Biochemist: Let's start with the two sequences. The target is an RNA-binding S4 domain-containing protein from Minwuia: MTESAIRIDLWLWYARLFKSRSLAAKAVKGTRFRINKRVVTKPSQTIRPGDVLTFPRGDDVCVIEVVQIGARRGPTSEARGLYRDLAAHDAG
The starting binder is a 77-residue minibinder: GEHEEEEEELMLVMLKRGWSNKDYLAHYRRKAKKIIKKLKKISKNSPKYHRYMRRLRRIKIFLKDVEEEEREKEEEQ

Co-folded model of the target and the binder:
Amino acid sequence: MTESAIRIDLWLWYARLFKSRSLAAKAVKGTRFRINKRVVTKPSQTIRPGDVLTFPRGDDVCVIEVVQIGARRGPTSEARGLYRDLAAHDAG
Amino acid sequence: GEHEEEEEELMLVMLKRGWSNKDYLAHYRRKAKKIIKKLKKISKNSPKYHRYMRRLRRIKIFLKDVEEEEREKEEEQ
Repeated sequence: MTESAIRIDLWLWYARLFKSRSLAAKAVKGTRFRINKRVVTKPSQTIRPGDVLTFPRGDDVCVIEVVQIGARRGPTSEARGLYRDLAAHDAG
Repeated sequence: GEHEEEEEELMLVMLKRGWSNKDYLAHYRRKAKKIIKKLKKISKNSPKYHRYMRRLRRIKIFLKDVEEEEREKEEEQ
């Protein structure tokens, strides 16, 4: 059985969804962060490819699917490859 | 930038106050109404229209999730 998993706070930082890992951890702990519709509060909570994250981000909300766990906080193009924006479907 | 500072400030308020589901519902319902008003002023052919539509869709998804959680709590009581 091959499973990849990563702490959500680290992954959010790798994905450039938060500017620091500390801020990501604070957001997970203190806002209505959801994994697969279930609220989580522990920044150490693990996530895997296929998980859907829904969370407040300022006046906006992020709704994304984890595509890869990543290995580092790379440039923006690499970070965008770690997730899929689930709200992007309705271009027409 | 200016947008990042506003996002950080709101998140810090949410954290410090300990927002309930009712707080999230009130806030994002208000934001959704504001986005709807902006959409009426924006050309449907513009990239700006599509950006606001995506933001609205995300907010509606989040609101649906919070509303479902609240209904489930009521059914368990």
Where on the target does it sit, and what do we really know about binding?

Structural biologist: The target's site has a greasy side, with Phe18, Leu23 and Ala27 near one end and Pro56, Val61 and Val63 on its strands. Around that lie basic residues (Lys19, Lys26, Arg32, Arg34, Lys37) and acidic ones (Asp59, Asp60, Asp85, Asp90). The binder covers it with three helices. Every structure and every effect on binding here is computed, from how a structure prediction model scores the interface; nothing is measured.

Biochemist: First round, on the binder's helix 3. What's the binding verdict on Val66Tyr/Glu69Leu?

Structural biologist: Unfavorable: much weaker predicted binding, so the starting design stays the best so far. Glu69 forms salt bridges with the target's Arg32 and Arg34, while Val66 only grazes Arg34. The model finds no dependable pose for the variant, so its new contacts can't be read. Leucine has no charge to offer two arginines, which may be part of the problem.

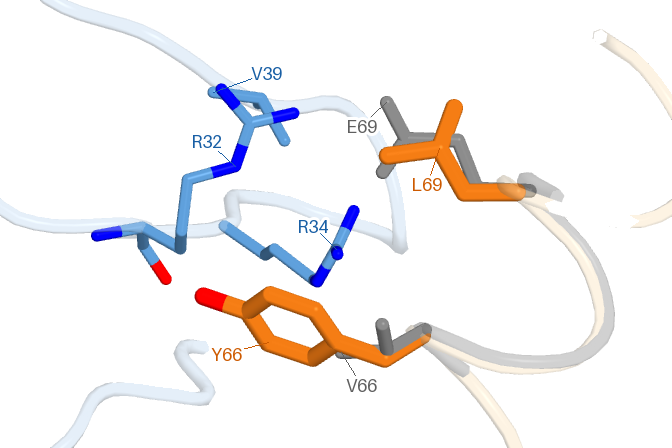
Val66Tyr/Glu69Leu laid onto the earlier design's pose, with the old side chains in gray, the new in orange, and the target's Arg32, Arg34 and Val39 in blue. In every panel, a dashed line is a polar contact in that particular model; the text counts only contacts that most of the models share.

Biochemist: Staying on helix 3, could you advise me whether Arg55Lys/Glu68Asp weakens or strengthens the binder's grip?

Structural biologist: Neither; the predicted grip is essentially unchanged, and the best design so far is kept. Arg55 pairs with the target's Asp60. Lys55 still rests against Asp60, though without a clear salt bridge. Glu68 has only a marginal contact with Lys37, which Asp68 loses. Lysine keeps the positive charge beside Asp60, which probably helps explain the small effect.

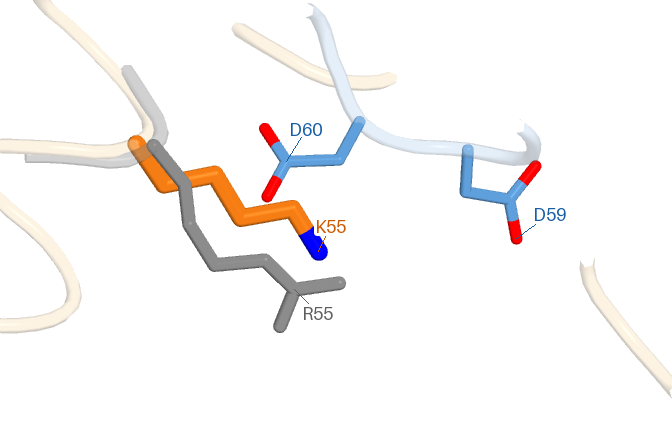
Arg55Lys beside the target's Asp59 and Asp60.

Biochemist: The next round touches helix 2 at Tyr28 and helix 3 at Arg55 and Ile59. What is Tyr28Arg/Arg55Tyr/Ile59Val likely to do to binding?

Structural biologist: Likely diminish it, by a large margin, so the best design so far is unchanged. Tyr28 lies against the target's Pro56, Asp59 and Val61 and hydrogen-bonds to the backbone of Gly58 and Asp60. Arg55 pairs with Asp60, and Ile59 covers Val61. The variant has no trustworthy pose. One plausible cost is the loss of Arg55's positive charge beside Asp60, but the three substitutions can't be separated.

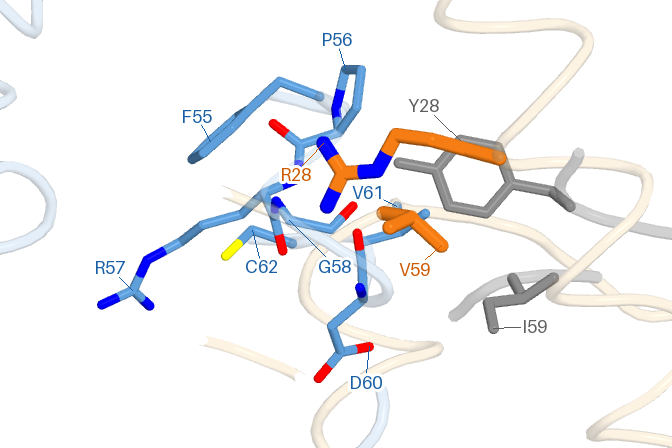
Tyr28Arg and Ile59Val laid onto the earlier design's pose, near the target's Pro56, Gly58, Asp60 and Val61.

Biochemist: Now Leu12 on helix 1, Ser20 in the loop after it, and Asp65 on helix 3. Leu12Trp/Ser20Thr/Asp65Leu: good idea or bad idea for binding?

Structural biologist: Good idea; predicted affinity rises, and this becomes the best design so far. Leu12 has no steady target contact, but Trp12 lies on the target's Leu23 and Lys26. Asp65 touches only Arg34, whereas Leu65 reaches Arg34, Lys37 and Thr54. Residue 20 touches nothing either way. The added nonpolar surface at 12 and 65 may be what helps, though the round doesn't say which matters more.

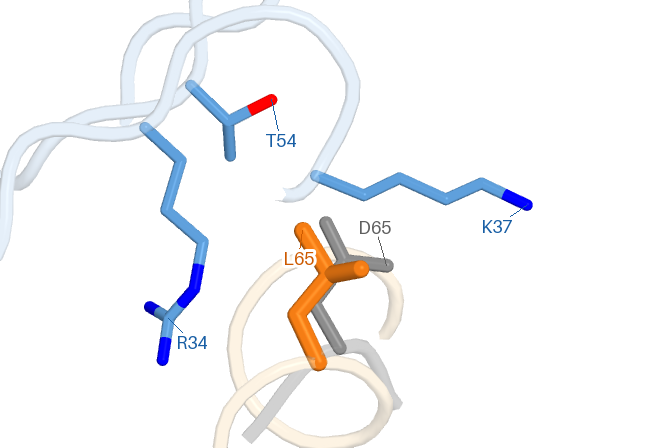
Asp65Leu beside the target's Arg34, Lys37 and Thr54.

Biochemist: Comment on whether Glu7Trp/Leu15Trp/Phe62Met favors or disfavors binding. The first two are on helix 1, the third on helix 3.

Structural biologist: It disfavors binding, by prediction, and is not carried forward. Trp7 gains the target's Phe18 but gives up Glu7's salt bridge with the target's Arg57. Trp15 keeps Gly30 and loses Lys26 and Thr31. Met62 still covers Pro56 and Val61 but swaps Thr54 for Phe55. Larger side chains don't bring more contact at position 15, which may contribute; the blame can't be divided further.

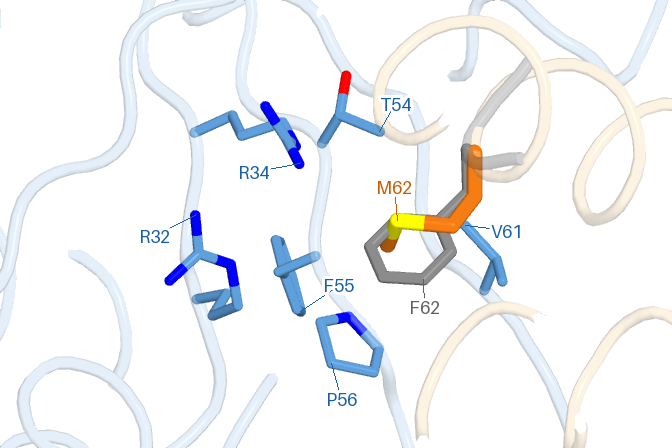
Phe62Met among the target's Thr54, Phe55, Pro56 and Val61.

Biochemist: Next, Arg17 in the loop after helix 1, with Val66 on helix 3 again. What's the binding verdict on Arg17Gln/Val66Thr?

Structural biologist: Favorable: stronger predicted binding, and a new best design so far. Val66 barely meets the target's Arg34, while Thr66 hydrogen-bonds to it. Residue 17 has no steady contact before or after. Threonine's polar hydroxyl suits an arginine neighbor, so position 66 is the likelier source of the gain, although the pair was tested together.

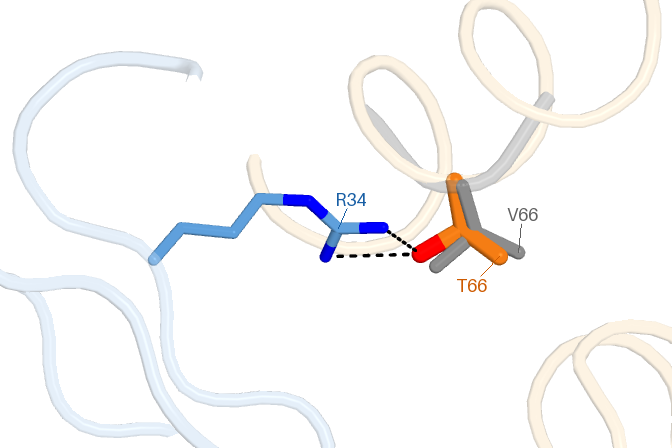
Val66Thr beside the target's Arg34.

Biochemist: Three helix 3 positions now. Could you tell me whether Arg58Ile/Phe62Ser/Leu65Tyr weakens or strengthens the grip?

Structural biologist: It weakens it, and the predicted loss is large; the best design so far stands. Arg58 pairs with the target's Asp85 and lies along Val61, Val63 and Ala87. Phe62 covers Arg32, Thr54, Pro56 and Val61, and Leu65 covers Arg34, Lys37 and Thr54. No reliable pose emerges for the variant. Isoleucine can't pair with Asp85, and serine offers little nonpolar surface, so either could hurt.

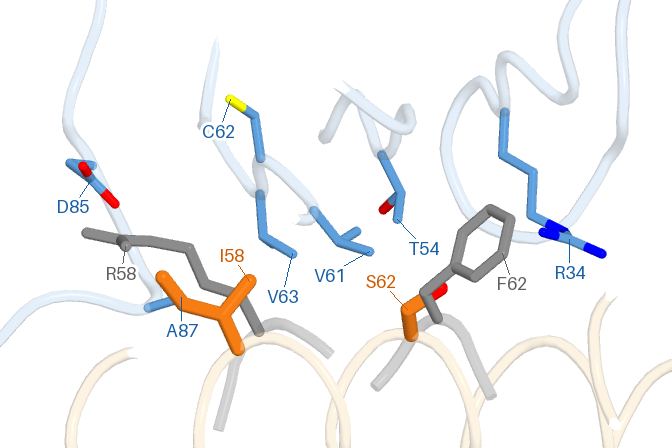
Arg58Ile and Phe62Ser near the target's Thr54, Val61, Val63, Asp85 and Ala87.

Biochemist: What is Met11Thr/Arg54Asn likely to do to binding, with Met11 on helix 1 and Arg54 on helix 3?

Structural biologist: Likely diminish it, so nothing changes in the best design so far. Met11 sits on the target's Leu23 and Ala27, and Thr11 makes only marginal contact there. Asn54 keeps Ala88, loses Ala87 and gains a hydrogen bond to the backbone of His89. Threonine is smaller and more polar than methionine, a poorer match for Leu23 and Ala27, which may outweigh that new bond.

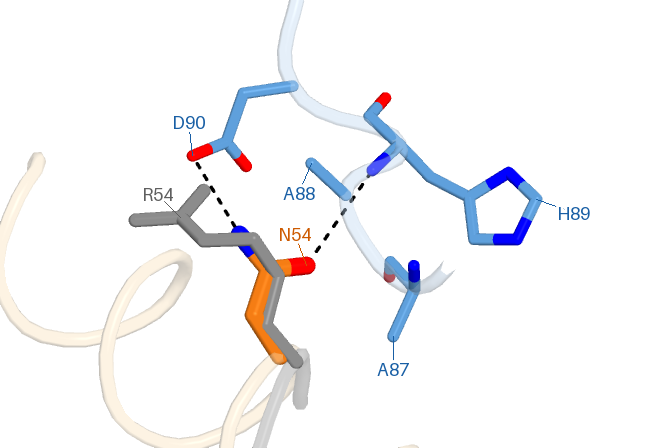
Arg54Asn beside the target's Ala87, Ala88 and His89.

Biochemist: Val13 and Lys16 are on helix 1, Asp23 on helix 2. Val13Ile/Lys16Leu/Asp23Gln: good idea or bad idea?

Structural biologist: Good idea; predicted affinity rises, and the best design so far is now this one. The binder also shifts on the target. Neither Val13 nor Lys16 has a steady contact beforehand. Afterwards Ile13 meets the target's Phe18, Leu23, Lys26 and Ala27, and Leu16 meets Thr31 and Pro56. Gln23 touches nothing. Glu5 now pairs with Lys19, while Glu8 no longer does. More nonpolar surface on helix 1 fits the gain, but the shift blurs any single cause.

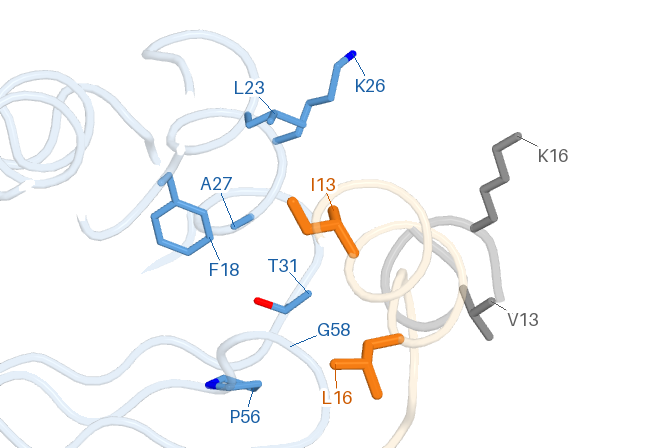
Val13Ile and Lys16Leu near the target's Phe18, Leu23, Ala27, Thr31 and Pro56, with the old binder laid onto the new pose.

Biochemist: Comment on whether Glu9Pro/His50Arg/Glu69Asp favors binding. That is helix 1, then two sites on helix 3.

Structural biologist: It disfavors binding, with a large predicted drop, and is not carried forward. Glu9 touches the target's Phe18, Lys19 and Leu23 and hydrogen-bonds to Lys19's backbone; Pro9 has no steady contact. Arg50 gains a salt bridge with Asp90. Asp69 keeps its pairing with Arg34 but loses Arg32, perhaps because aspartate is shorter. The pose shifts again, so these effects are tangled.

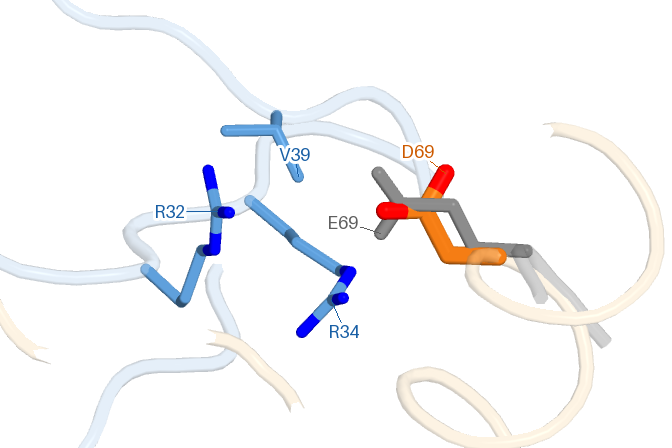
Glu69Asp beside the target's Arg32 and Arg34.

Biochemist: What's the verdict on Leu10Ala/Tyr49Trp/His50Arg, one site on helix 1 and two on helix 3?

Structural biologist: Indifferent: no real change predicted, and the best design so far is retained. Leu10 lies on the target's Leu23 and Lys26, and Ala10 only just reaches Leu23. Residue 49 has no steady contact either way, and Arg50 merely grazes Asp90. The contacts lost at position 10 would suggest a cost, yet none shows; they don't explain why.

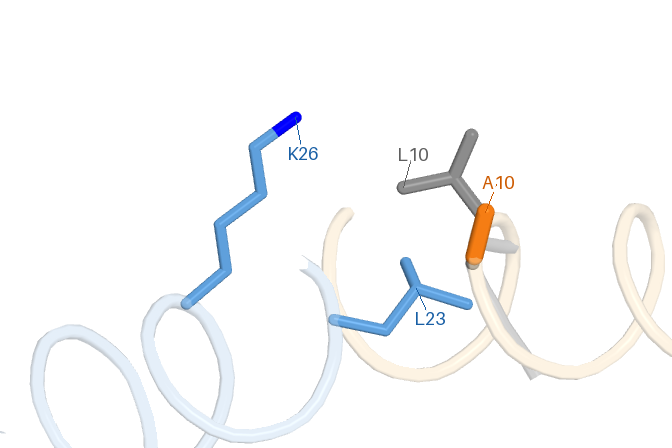
Leu10Ala beside the target's Leu23 and Lys26.

Biochemist: Could you advise me whether Glu9Pro/His50Arg, without the change at 69, weakens or strengthens the grip?

Structural biologist: It weakens it, by prediction, though less severely than when Glu69Asp is added. The best design so far stays. Pro9 again loses Phe18, Lys19 and Leu23 on the target, and Glu5's salt bridge with Lys19 goes too. Arg50 makes no steady contact here. Proline fits poorly inside a helix, so Glu9Pro is the likelier culprit. The comparison also suggests that Glu69Asp carries its own cost, at least in this background.

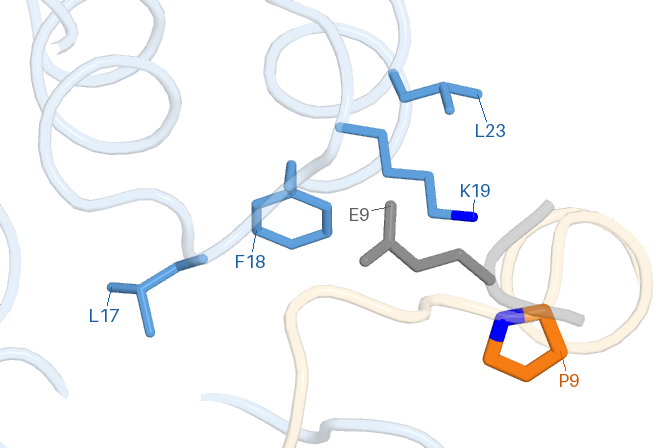
Glu9Pro near the target's Phe18, Lys19 and Leu23.

Biochemist: What is Glu5Asn/Leu16Phe/Phe62Ser likely to do to binding? The first two are on helix 1, the third on helix 3.

Structural biologist: Likely diminish it, by a lot, so the best design so far remains. Asn5 loses the salt bridge with the target's Lys19. Phe16 keeps Thr31 and Pro56, just as Leu16 does. Ser62 holds on to Val61 but loses Arg32, Thr54 and Pro56. Serine is small and polar where phenylalanine covers a broad nonpolar patch, a likely contributor alongside the lost charge at position 5.

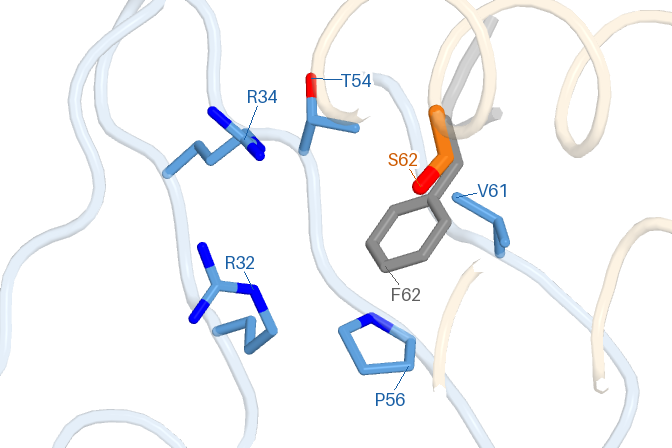
Phe62Ser near the target's Arg32, Thr54, Pro56 and Val61.

Biochemist: Glu9Val/Ile61Leu/Phe62Asp, on helix 1 and then helix 3: good idea or bad idea?

Structural biologist: Bad idea; predicted binding drops sharply, and the best design so far is kept. Val9 still touches the target's Phe18 and Leu23, and Leu61 still covers Val63. Asp62 gains a salt bridge with Arg34 but keeps only Val61 of Phe62's earlier contacts. A charged side chain is a poor match for Pro56 and Val61, so Phe62Asp is the prime suspect, though not an isolated one.

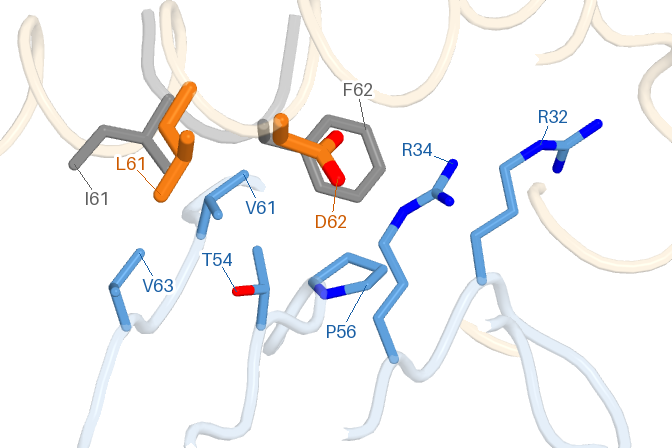
Phe62Asp and Ile61Leu near the target's Arg34, Pro56, Val61 and Val63.

Biochemist: Comment on whether Glu9Met/Trp12Tyr/Arg54Thr favors or disfavors binding; 9 and 12 are on helix 1, 54 on helix 3.

Structural biologist: It does neither, by prediction, and the best design so far carries on. Met9 gives up the hydrogen bond to Lys19's backbone but keeps the target's Phe18 and Leu23. Tyr12 holds Gly58 and Asp59 as Trp12 does, and Thr54 still touches Ala88. Met9 and Tyr12 preserve nonpolar and aromatic character respectively, which may be why little changes.

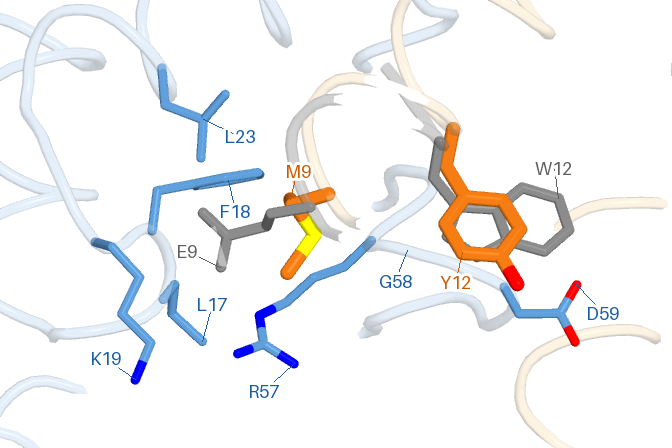
Glu9Met and Trp12Tyr near the target's Phe18, Leu23, Gly58 and Asp59.

Biochemist: And the verdict on Glu9Ser/Lys31Phe/Glu69Asp, on helices 1, 2 and 3?

Structural biologist: Unfavorable: weaker predicted binding, so it is not adopted. Ser9 loses steady contact with the target. Phe31 still touches Asp59 but can't form Lys31's salt bridge with it. Asp69 again keeps Arg34 and loses Arg32. Reduced charge pairing is a reasonable explanation, shared among substitutions that can't be ranked.

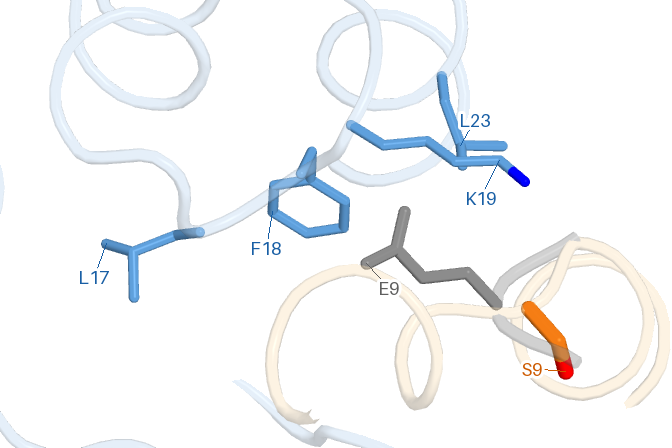
Glu9Ser near the target's Phe18, Lys19 and Leu23.

Biochemist: So which design stands as the overall best?

Structural biologist: The one from the Val13Ile/Lys16Leu/Asp23Gln round, which also carries Leu12Trp, Arg17Gln, Ser20Thr, Asp65Leu and Val66Thr. It is predicted to bind far better than the start: GEHEEEEEELMWIMLLQGWTNKQYLAHYRRKAKKIIKKLKKISKNSPKYHRYMRRLRRIKIFLKLTEEEEREKEEEQ

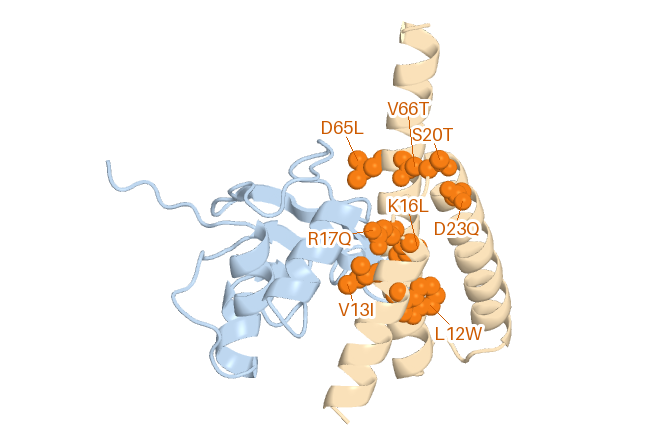
The whole final complex, target in pale blue and binder in pale orange, with the side chains that differ from the start shown as orange spheres.

Biochemist: What does this target want from a binder, then?

Structural biologist: The predictions favor nonpolar side chains on helix 1 at 13 and 16, facing the target's Phe18, Leu23, Ala27 and Pro56, and an aromatic at 12. On helix 3 they favor phenylalanine at 62, over Pro56 and Val61; methionine, serine and aspartate there all appear in losing rounds, though always with other changes. Leucine at 65 and threonine at 66 suit the neighborhood of Arg34.

Charge should be matched. Glutamate at 69 faces Arg32 and Arg34, and even aspartate looks costly. Glutamate at 5 suits Lys19, lysine at 31 suits Asp59, and arginine at 58 suits Asp85. Position 55 seems to need a positive charge near Asp60, and lysine appears to serve as well as arginine.

Some positions are forgiving. Alanine at 10 and tyrosine at 12 cost nothing visible. Position 9 tolerates methionine, which keeps Phe18 and Leu23, but proline and serine, which lose them, come with weaker predicted binding. So avoid proline within helix 1, small or charged residues at 62, and uncharged ones opposite the target's arginines. Most of these substitutions were tested in groups, so treat each lesson as a lead to test singly.